# Side-chain edits in a minibinder against a DJ-1/PfpI domain protein

A tryptophan set in a loop is the most distinctive residue of the site studied on the DJ-1/PfpI domain-containing protein of Mycoplasma todarodis. A 75-residue minibinder was edited against this site. All structures were computed, and whether an edit helped, harmed or preserved binding was predicted rather than measured.

Target: MNVGGDMKNIAILVADGFEDTELIGAIDFWTREEIDFDLISIHNKKEVKGSYFAKIDTIPIDGINFDNYEHLFIPGGKSGVHFQNFNRTTEIILDFYNKNKGVFAICAAPLLLHQANILKDKTFTCWPGLNLPKSTNSECEISGNVITGRDYLSTISFAKEVSKYIKK

Starting binder: SMTEAEIREALAHPRGQLRRLDREEARLRRARGRSGGLRRARIDRQLDDVDWLRIMVRNRYRMLEAALAAKLRAQ

Predicted starting complex, target first:
């Protein structure tokens, strides 16, 4: 229950190919924790499809003012390629990070944080297949305002740490 | 932003990853040729993962090369 007056808790960036467990599991947990969020399509669409079968309603990114959000979350999955090709991904990550807002990423998505150069002096985890230097193999790492999760099996552990971070 | 030295160090990692992915693809294709049914379907999903990861690693490599080129032009 972190409503912060005129701020929403989490801006969640989504693209086609998101990891179904990571997105749905996290938002289910956060909904039960009374943490609010918006699902924002980088494709500028009202719906995106997961890697397997999920279809979710989204807000087109063109209608979003990111100053209205306290934190950023990027789920993993094959959507990572879409985030790499999207010209505002790094800009949005850096906007939240440089304002000392929470930046949360799981599975393949920590690569996007690495590419933005915000993991240089942080403890982080990621999908082991990325083989990023200095990555741990922990289910979740908390390093200041950055929280990273390992893979889809770590979804609930990751979501719990994010909830603790938001509610403190 | 990254220094030239940091970019050069970082470039070694995607190069090694791409070679590893090529070897993994070759291994999976050989196993696929001996497989059918559910095992072949599993191998096809693994090959899709290799293809997807190769794209992400190539994108990272191109971003680092562009950053290095920009640093060298500034000198």
């Amino acid at each position: 229950m972190n409503v912060g007056g005129d701020m929403k808790n989490i801006a969640i960036l989504v693209a086609d190919g998101f990891e179904d467990t990571e997105l749905i599991g996290a938002i289910d947990f956060w909904t039960r924790e009374e943490i609010d969020f918006d699902l924002i399509s980088i494709h500028n669409k009202k719906e995106v499809k997961g890697s397997y079968f999920a279809k979710i309603d989204t807000i087109p990114i063109d209608g979003i003012n990111f100053d209205n959000y306290e934190h950023l979350f990027i789920p993993g999955g094959k959507s990572g390629v879409h985030f790499q090709n999207f010209n505002r991904t790094t800009e949005i990550i850096l906007d939240f990070y440089n304002k000392n807002k929470g930046v949360f990423a799981i599975c393949a998505a920590p690569l996007l944080l690495h590419q933005a150069n915000i993991l240089k002096d942080k403890t982080f985890t990621c999908w082991p297949g990325l083989n990023l230097p200095k990555s741990t193999n922990s289910e979740c790492e908390i390093s200041g305002n950055v929280i990273t999760g390992r893979d889809y099996l770590s979804t609930i552990s990751f979501a719990k740490e994010v909830s603790k971070y938001i509610k403190k | 932003s990254m220094t030239e030295a940091e970019i050069r160090e970082a470039l070694a990692h995607p190069r090694g990853q791409l070679r590893r992915l090529d070897r993994e693809e070759a291994r999976l294709r050989r196993a696929r040729g001996r497989s059918g049914g559910l095992r072949r379907a599993r191998i096809d999903r693994q090959l899709d993962d290799v293809d997807w990861l190769r794209i992400m690693v190539r994108n990272r490599y191109r971003m680092l090369e562009a950053a290095l080129a920009a640093k060298l032009r500034a000198q």

Initially, the binder's second helix lay against target residues including K78, V81, Q84, Q115 and W127, while its first helix reached target K120 and the stretch from L130 to P133.

## Round 1: R60Y

Binder R60, on the second helix, only grazed target Q84, L111, H114, Q115 and L132. Introduced into the binder, R60Y gave a predicted affinity that was greatly improved, and this design became the running best.

The tyrosine hydrogen-bonded to target H114 and rested against both H114 and Q115, while binder Q17 gained contact with target N131. A rigid ring with a hydroxyl probably filled this partly polar patch better than a flexible, charged chain.

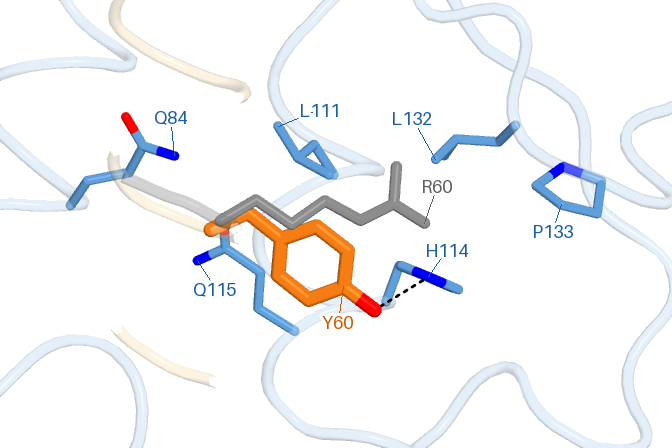
R60Y is shown near target H114 and Q115, with the old side chain gray, the new one orange and target residues blue. Dashes in these pictures mark polar contacts in a single prediction; the description keeps to bonds found in a majority of the models.

## Round 2: E6D, R20A and W52F

Binder E6 formed a salt bridge with target K120, binder R20 hydrogen-bonded to the backbone of target G129, and binder W52 lay against target K78, V81, A108 and W127. The predicted effect of the three edits was neutral for binding, and none was kept.

Binder D6 and A20 made no lasting contacts, and Q17 lost its backbone bond to target L130. The phenylalanine retained the tryptophan's partners and added target G77. The lost polar links were perhaps minor, or offset by the new packing.

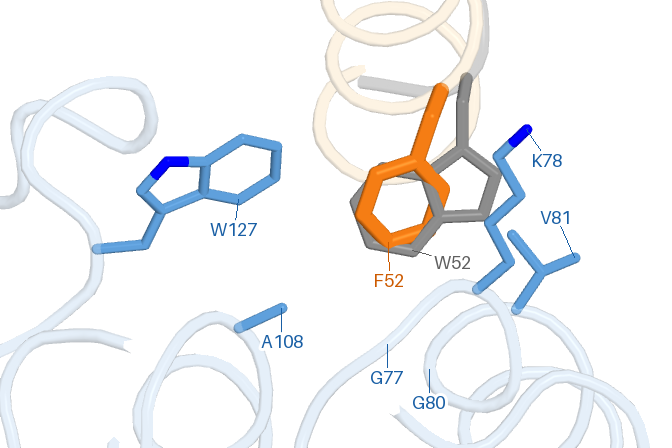
W52F is shown among target G77, K78, V81, A108 and W127.

## Round 3: M2E, H13F and L53E

Binder M2 touched target N117, and binder L53 touched target W127. Binder H13 hydrogen-bonded to the backbone of target N131 and leaned on L132 and P133. The bottom line on these edits was poorer predicted binding, so the running best stood.

Binder E2 hydrogen-bonded to target N117, and binder F13 spread over target L130 to P133 without the backbone bond. Binder E53 still met target W127. Losing that bond or placing a charge against the indole ring could explain the decline.

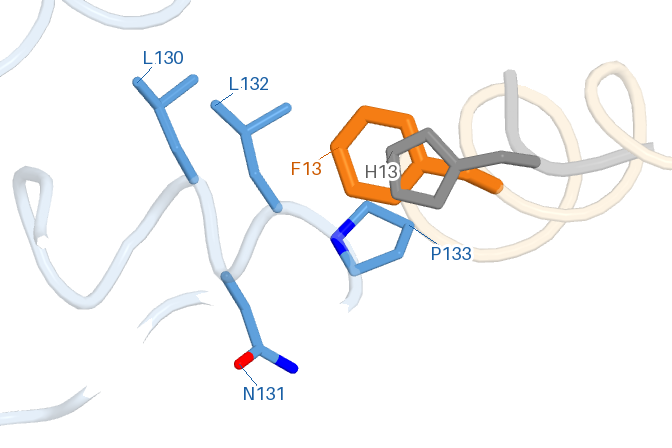
H13F is shown beside target L130, N131, L132 and P133.

## Round 4: Q17K, W52F and M63Q

Binder Q17 hydrogen-bonded to target N131 and the L130 backbone. Binder W52 sat among target K78, V81, A108 and W127, and binder M63 touched target Q115. The edits were evaluated for their effect on binding, and the computed call was favorable. All three were carried forward.

Binder K17 bonded to target N131 and the G129 backbone, and binder F52 again added target G77. Binder Q63 hydrogen-bonded to both side chain and backbone of target Q115. These bonds may have helped, although no edit was isolated.

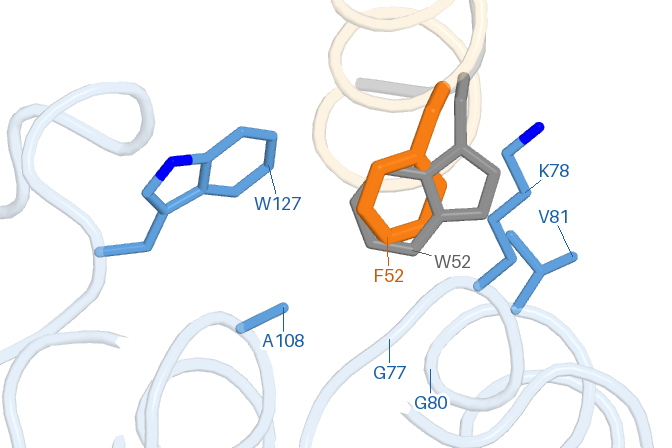
W52F is shown with target G77, K78, V81, A108 and W127.

## Round 5: H13V, L53S and Q63L

Binder H13 engaged target N131 to P133, binder L53 covered target W127, G129 and L130, and binder Q63 bonded to target Q115. Together, the edits gave a predicted affinity that was severely compromised, and they were discarded.

Binder V13 touched only target P133, S53 traded its packing for a hydrogen bond to target W127, and binder L63 scarcely reached the target. Binder F52 also lost target W127, and binder I55 lost target V81. Reduced nonpolar coverage probably compounded the missing hydrogen bonds.

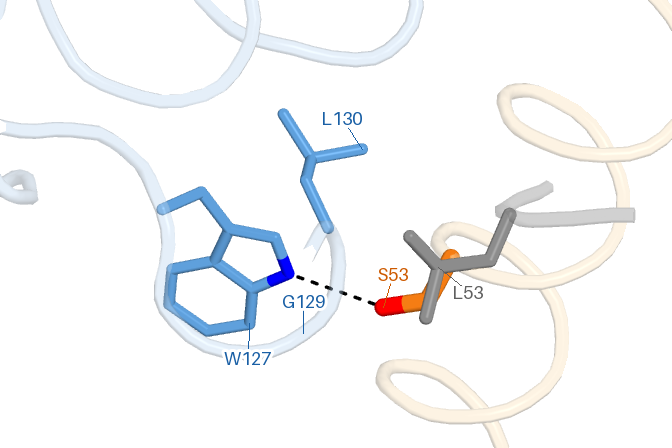
L53S is shown beside target W127, G129 and L130.

## Round 6: A10N

Binder A10, on the first helix, had no consistent target partner. The computed effect of A10N was neutral for binding, leaving the running best unchanged. The asparagine merely brushed target H114, apparently too lightly to matter.

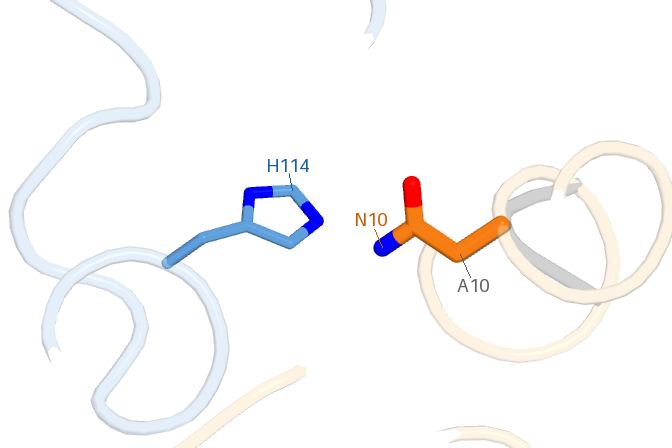
A10N is shown near target H114.

## Round 7: K17Q, I55T and Y60R

Binder K17 bonded to target G129 and N131, binder I55 touched target V81, and binder Y60 engaged target L111, H114 and Q115. The overall result was much poorer predicted binding, and the edits were dropped.

Binder Q17 bonded to the target's L130 backbone, and the threonine still touched target V81. Binder R60 retained only target Q115. Binder Q63 lost its hydrogen bonds, and D48 lost a salt bridge with target K78. Given round 1, removing the tyrosine likely caused much of the loss.

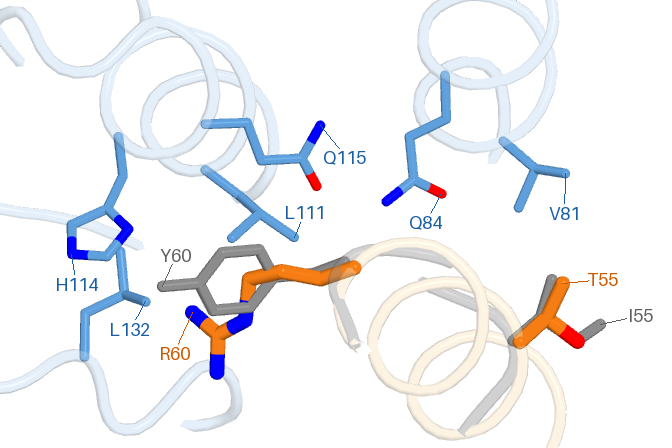
Y60R and I55T are shown with target V81, L111, H114 and Q115.

## Round 8: D48N, D49Y and L53E

Binder D48 paired with target K78, while binder D49 and L53 both met target W127, the leucine also covering target G129 and L130. When these edits were evaluated for binding, the computed call was strongly unfavorable, and none was retained.

The binder could not be placed reliably, so new contacts were unknown. Removing a salt bridge while adding bulk and charge beside target W127 was a plausible cause.

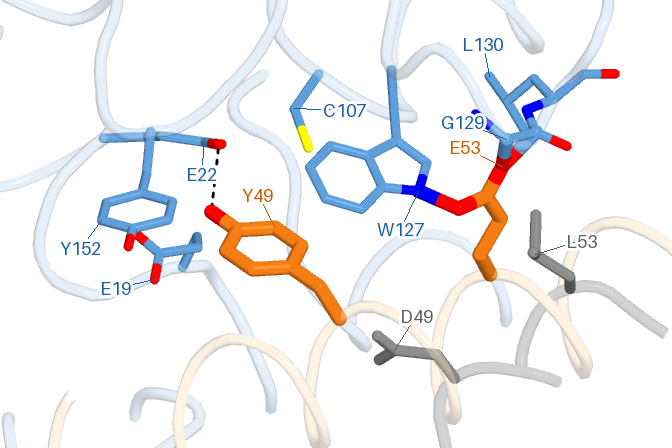
L53E and D49Y are shown with target E19, E22, W127, L130 and Y152.

## Round 9: D48E, I55N and M56Q

Binder D48 paired with target K78, and binder I55 rested on target V81. Binder M56 lay against target G80, Q84 and L111, its backbone hydrogen-bonded to Q84. Once introduced, the edits left predicted affinity greatly reduced, and the running best stood.

Again, no dependable arrangement emerged. The glutamate preserved the charge, so replacing two nonpolar side chains with amides seemed the likelier cause.

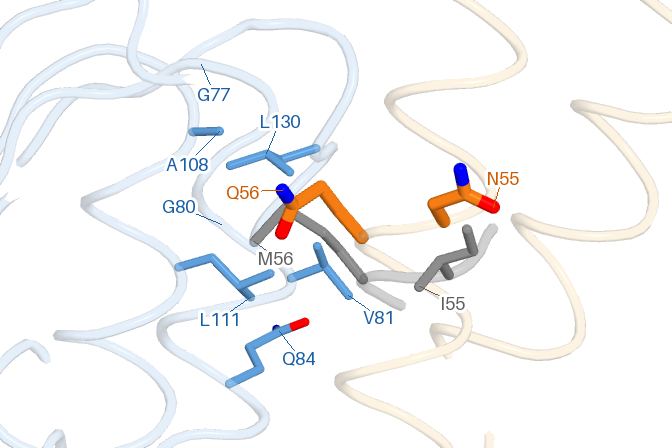
M56Q and I55N are shown among target G80, V81, Q84 and L111.

## Round 10: F52R, M56I and Y60W

Binder F52 contacted target G77, K78, V81, A108 and W127. Binder M56 met target G80, Q84 and L111, and binder Y60 met target L111, H114 and Q115. The predicted effect was highly unfavorable for binding, and the edits were set aside.

The binder adopted a different pose. Its R52 touched target I156 and approached the like charge of target R32, its I56 skimmed target I24 and G25, and its W60 lay on target Y52 and F53. Changing three central side chains presumably spoiled the fit to the original site.

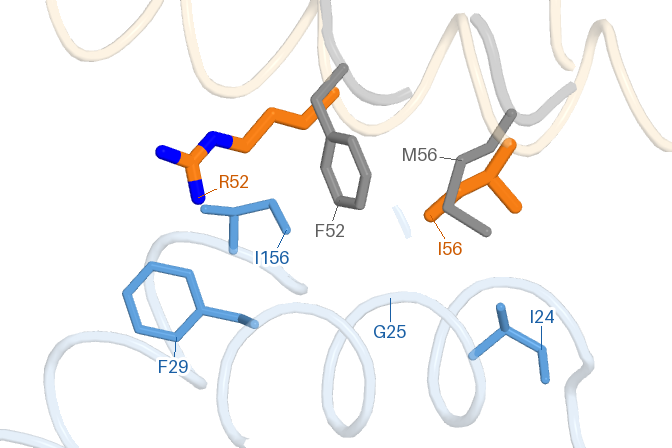
F52R and M56I are shown near target I24, G25, F29 and I156, with the old binder laid onto the new pose.

## Round 11: A10N, P14F and L53I

Binder A10 and P14 had no stable target contacts, whereas L53 covered target W127, G129 and L130. The bottom line was improved predicted binding, and all three edits entered the running best.

Binder F14 settled against target L132 and P133, while binder H13 lost its contact with the former. Binder I53 kept target W127 and G129, and binder N10 made only glancing contacts. Binder Y60 gained a bond to the backbone of target H114. Since A10N alone had been neutral, the new aromatic packing was a likely contributor, though never tested separately.

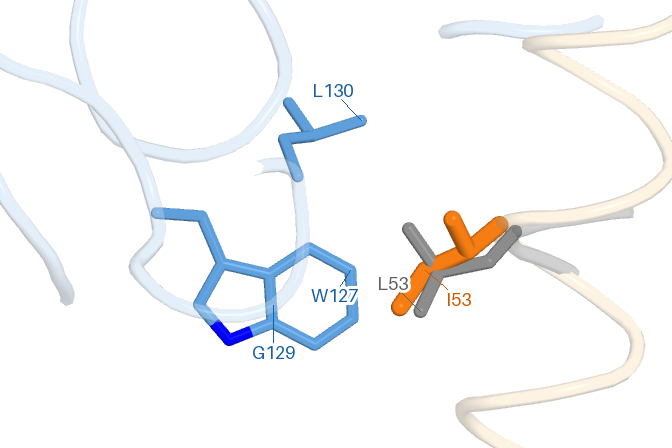
L53I is shown against target W127, G129 and L130.

## Round 12: I53H, I55W and M56N

Binder I53 touched target W127 and G129, binder I55 touched target V81, and binder M56 met target G80, Q84 and L111. Evaluated for binding, the edits drew a strongly unfavorable prediction and were not kept.

The pose changed, with binder W55 taking over the methionine's partners while touching target V81. Binder N56 bonded to the target's G129 backbone, and binder H53 had no steady partner. The bulky tryptophan may have shifted the helix by occupying the vacated space.

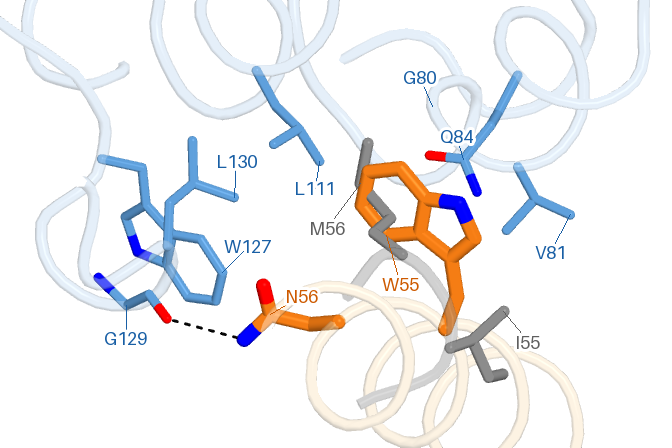
M56N and I55W are shown with target G80, V81, Q84, L111 and G129.

## Round 13: F14L, M56F and Y60R

Binder F14 rested on target L132 and P133, binder M56 on target G80, Q84 and L111, and binder Y60 on target L111, H114 and Q115. These edits gave a modelled affinity that was badly compromised, and the running best was retained.

No trustworthy pose was available to explain the result. Arginine at binder position 60 had already fared poorly, and a rigid ring at 56 may not have fitted where methionine could bend.

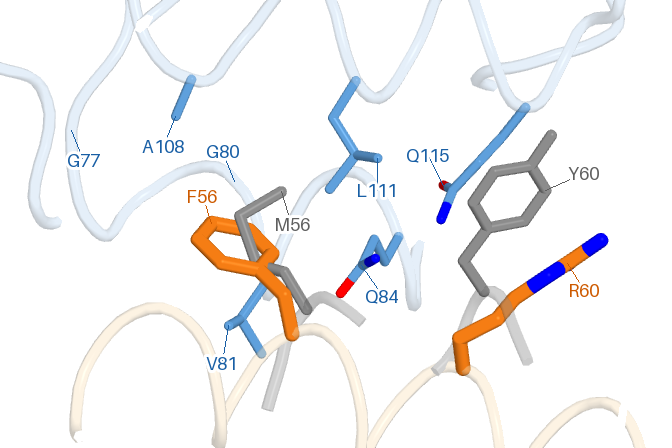
M56F and Y60R are shown among target G80, Q84, L111 and Q115.

## Round 14: I53V

Binder I53 lay against target W127 and G129. The predicted effect of I53V was neutral for binding, and isoleucine stayed. Valine lost target G129 but kept W127, suggesting that nonpolar contact with the indole was what mattered here.

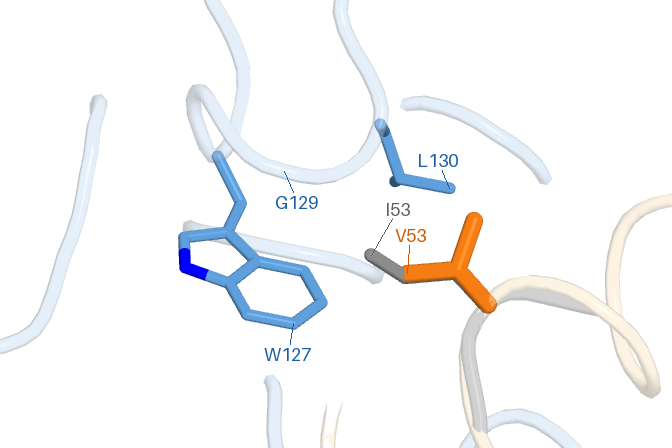
I53V is shown beside target W127, G129 and L130.

## Round 15: E6D, F14Y and Q63N

Binder E6 paired with target K120, binder F14 covered target L132 and P133, and binder Q63 bonded to target Q115. On balance, predicted binding was essentially unaffected, and the edits were not adopted.

The shorter binder D6 and N63 lost the salt bridge and hydrogen bonds. Binder Y14 kept target P133 and bonded to the backbones of L130 and N131. Either such gains compensated, or the lost links contributed little.

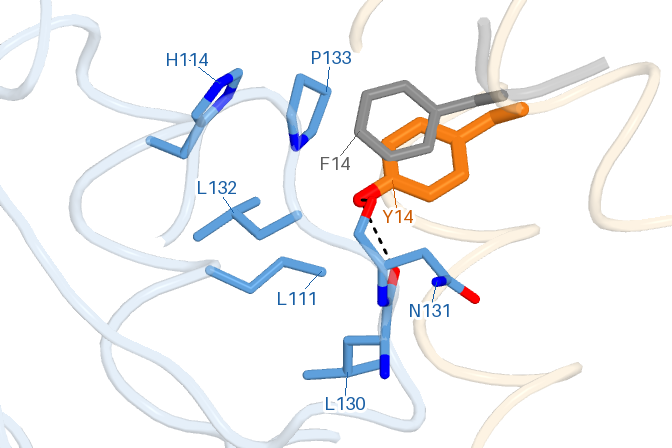
F14Y is shown near target L130, N131, L132 and P133.

## The best design and what the target wants

The best design came from round 11 and was predicted to bind far better than the start. It carried A10N, P14F, Q17K, W52F, L53I, R60Y and M63Q.

Final binder: SMTEAEIRENLAHFRGKLRRLDREEARLRRARGRSGGLRRARIDRQLDDVDFIRIMVRNYYRQLEAALAAKLRAQ

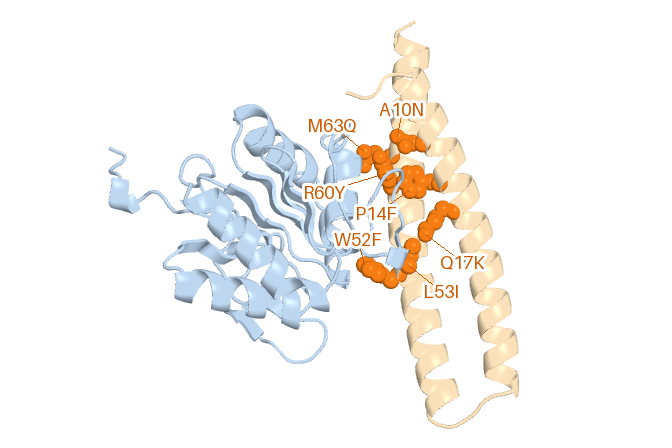
The final complex is shown with the target pale blue, the binder pale orange and side chains that differ from the start as orange spheres.

The predictions favored a largely nonpolar face on the binder's second helix. The clearest preference was tyrosine over arginine at binder position 60, facing target H114 and Q115. The face also held an aromatic ring at 52, leucine, isoleucine or valine at 53 against target W127, isoleucine at 55 against target V81, and methionine at 56 against target G80, Q84 and L111. Support for these came mostly from combined edits.

Around this core, the favored binders had an aromatic ring at 14 against target P133, histidine at 13, lysine at 17 for hydrogen bonds to the target backbone, and aspartate at 48 near target K78. Binder positions 6, 10, 20 and 63 appeared more tolerant. The predictions argued against polar or charged replacements at binder positions 52, 53, 55 and 56, and every design that replaced binder M56 or Y60 fared far worse, although always alongside other edits.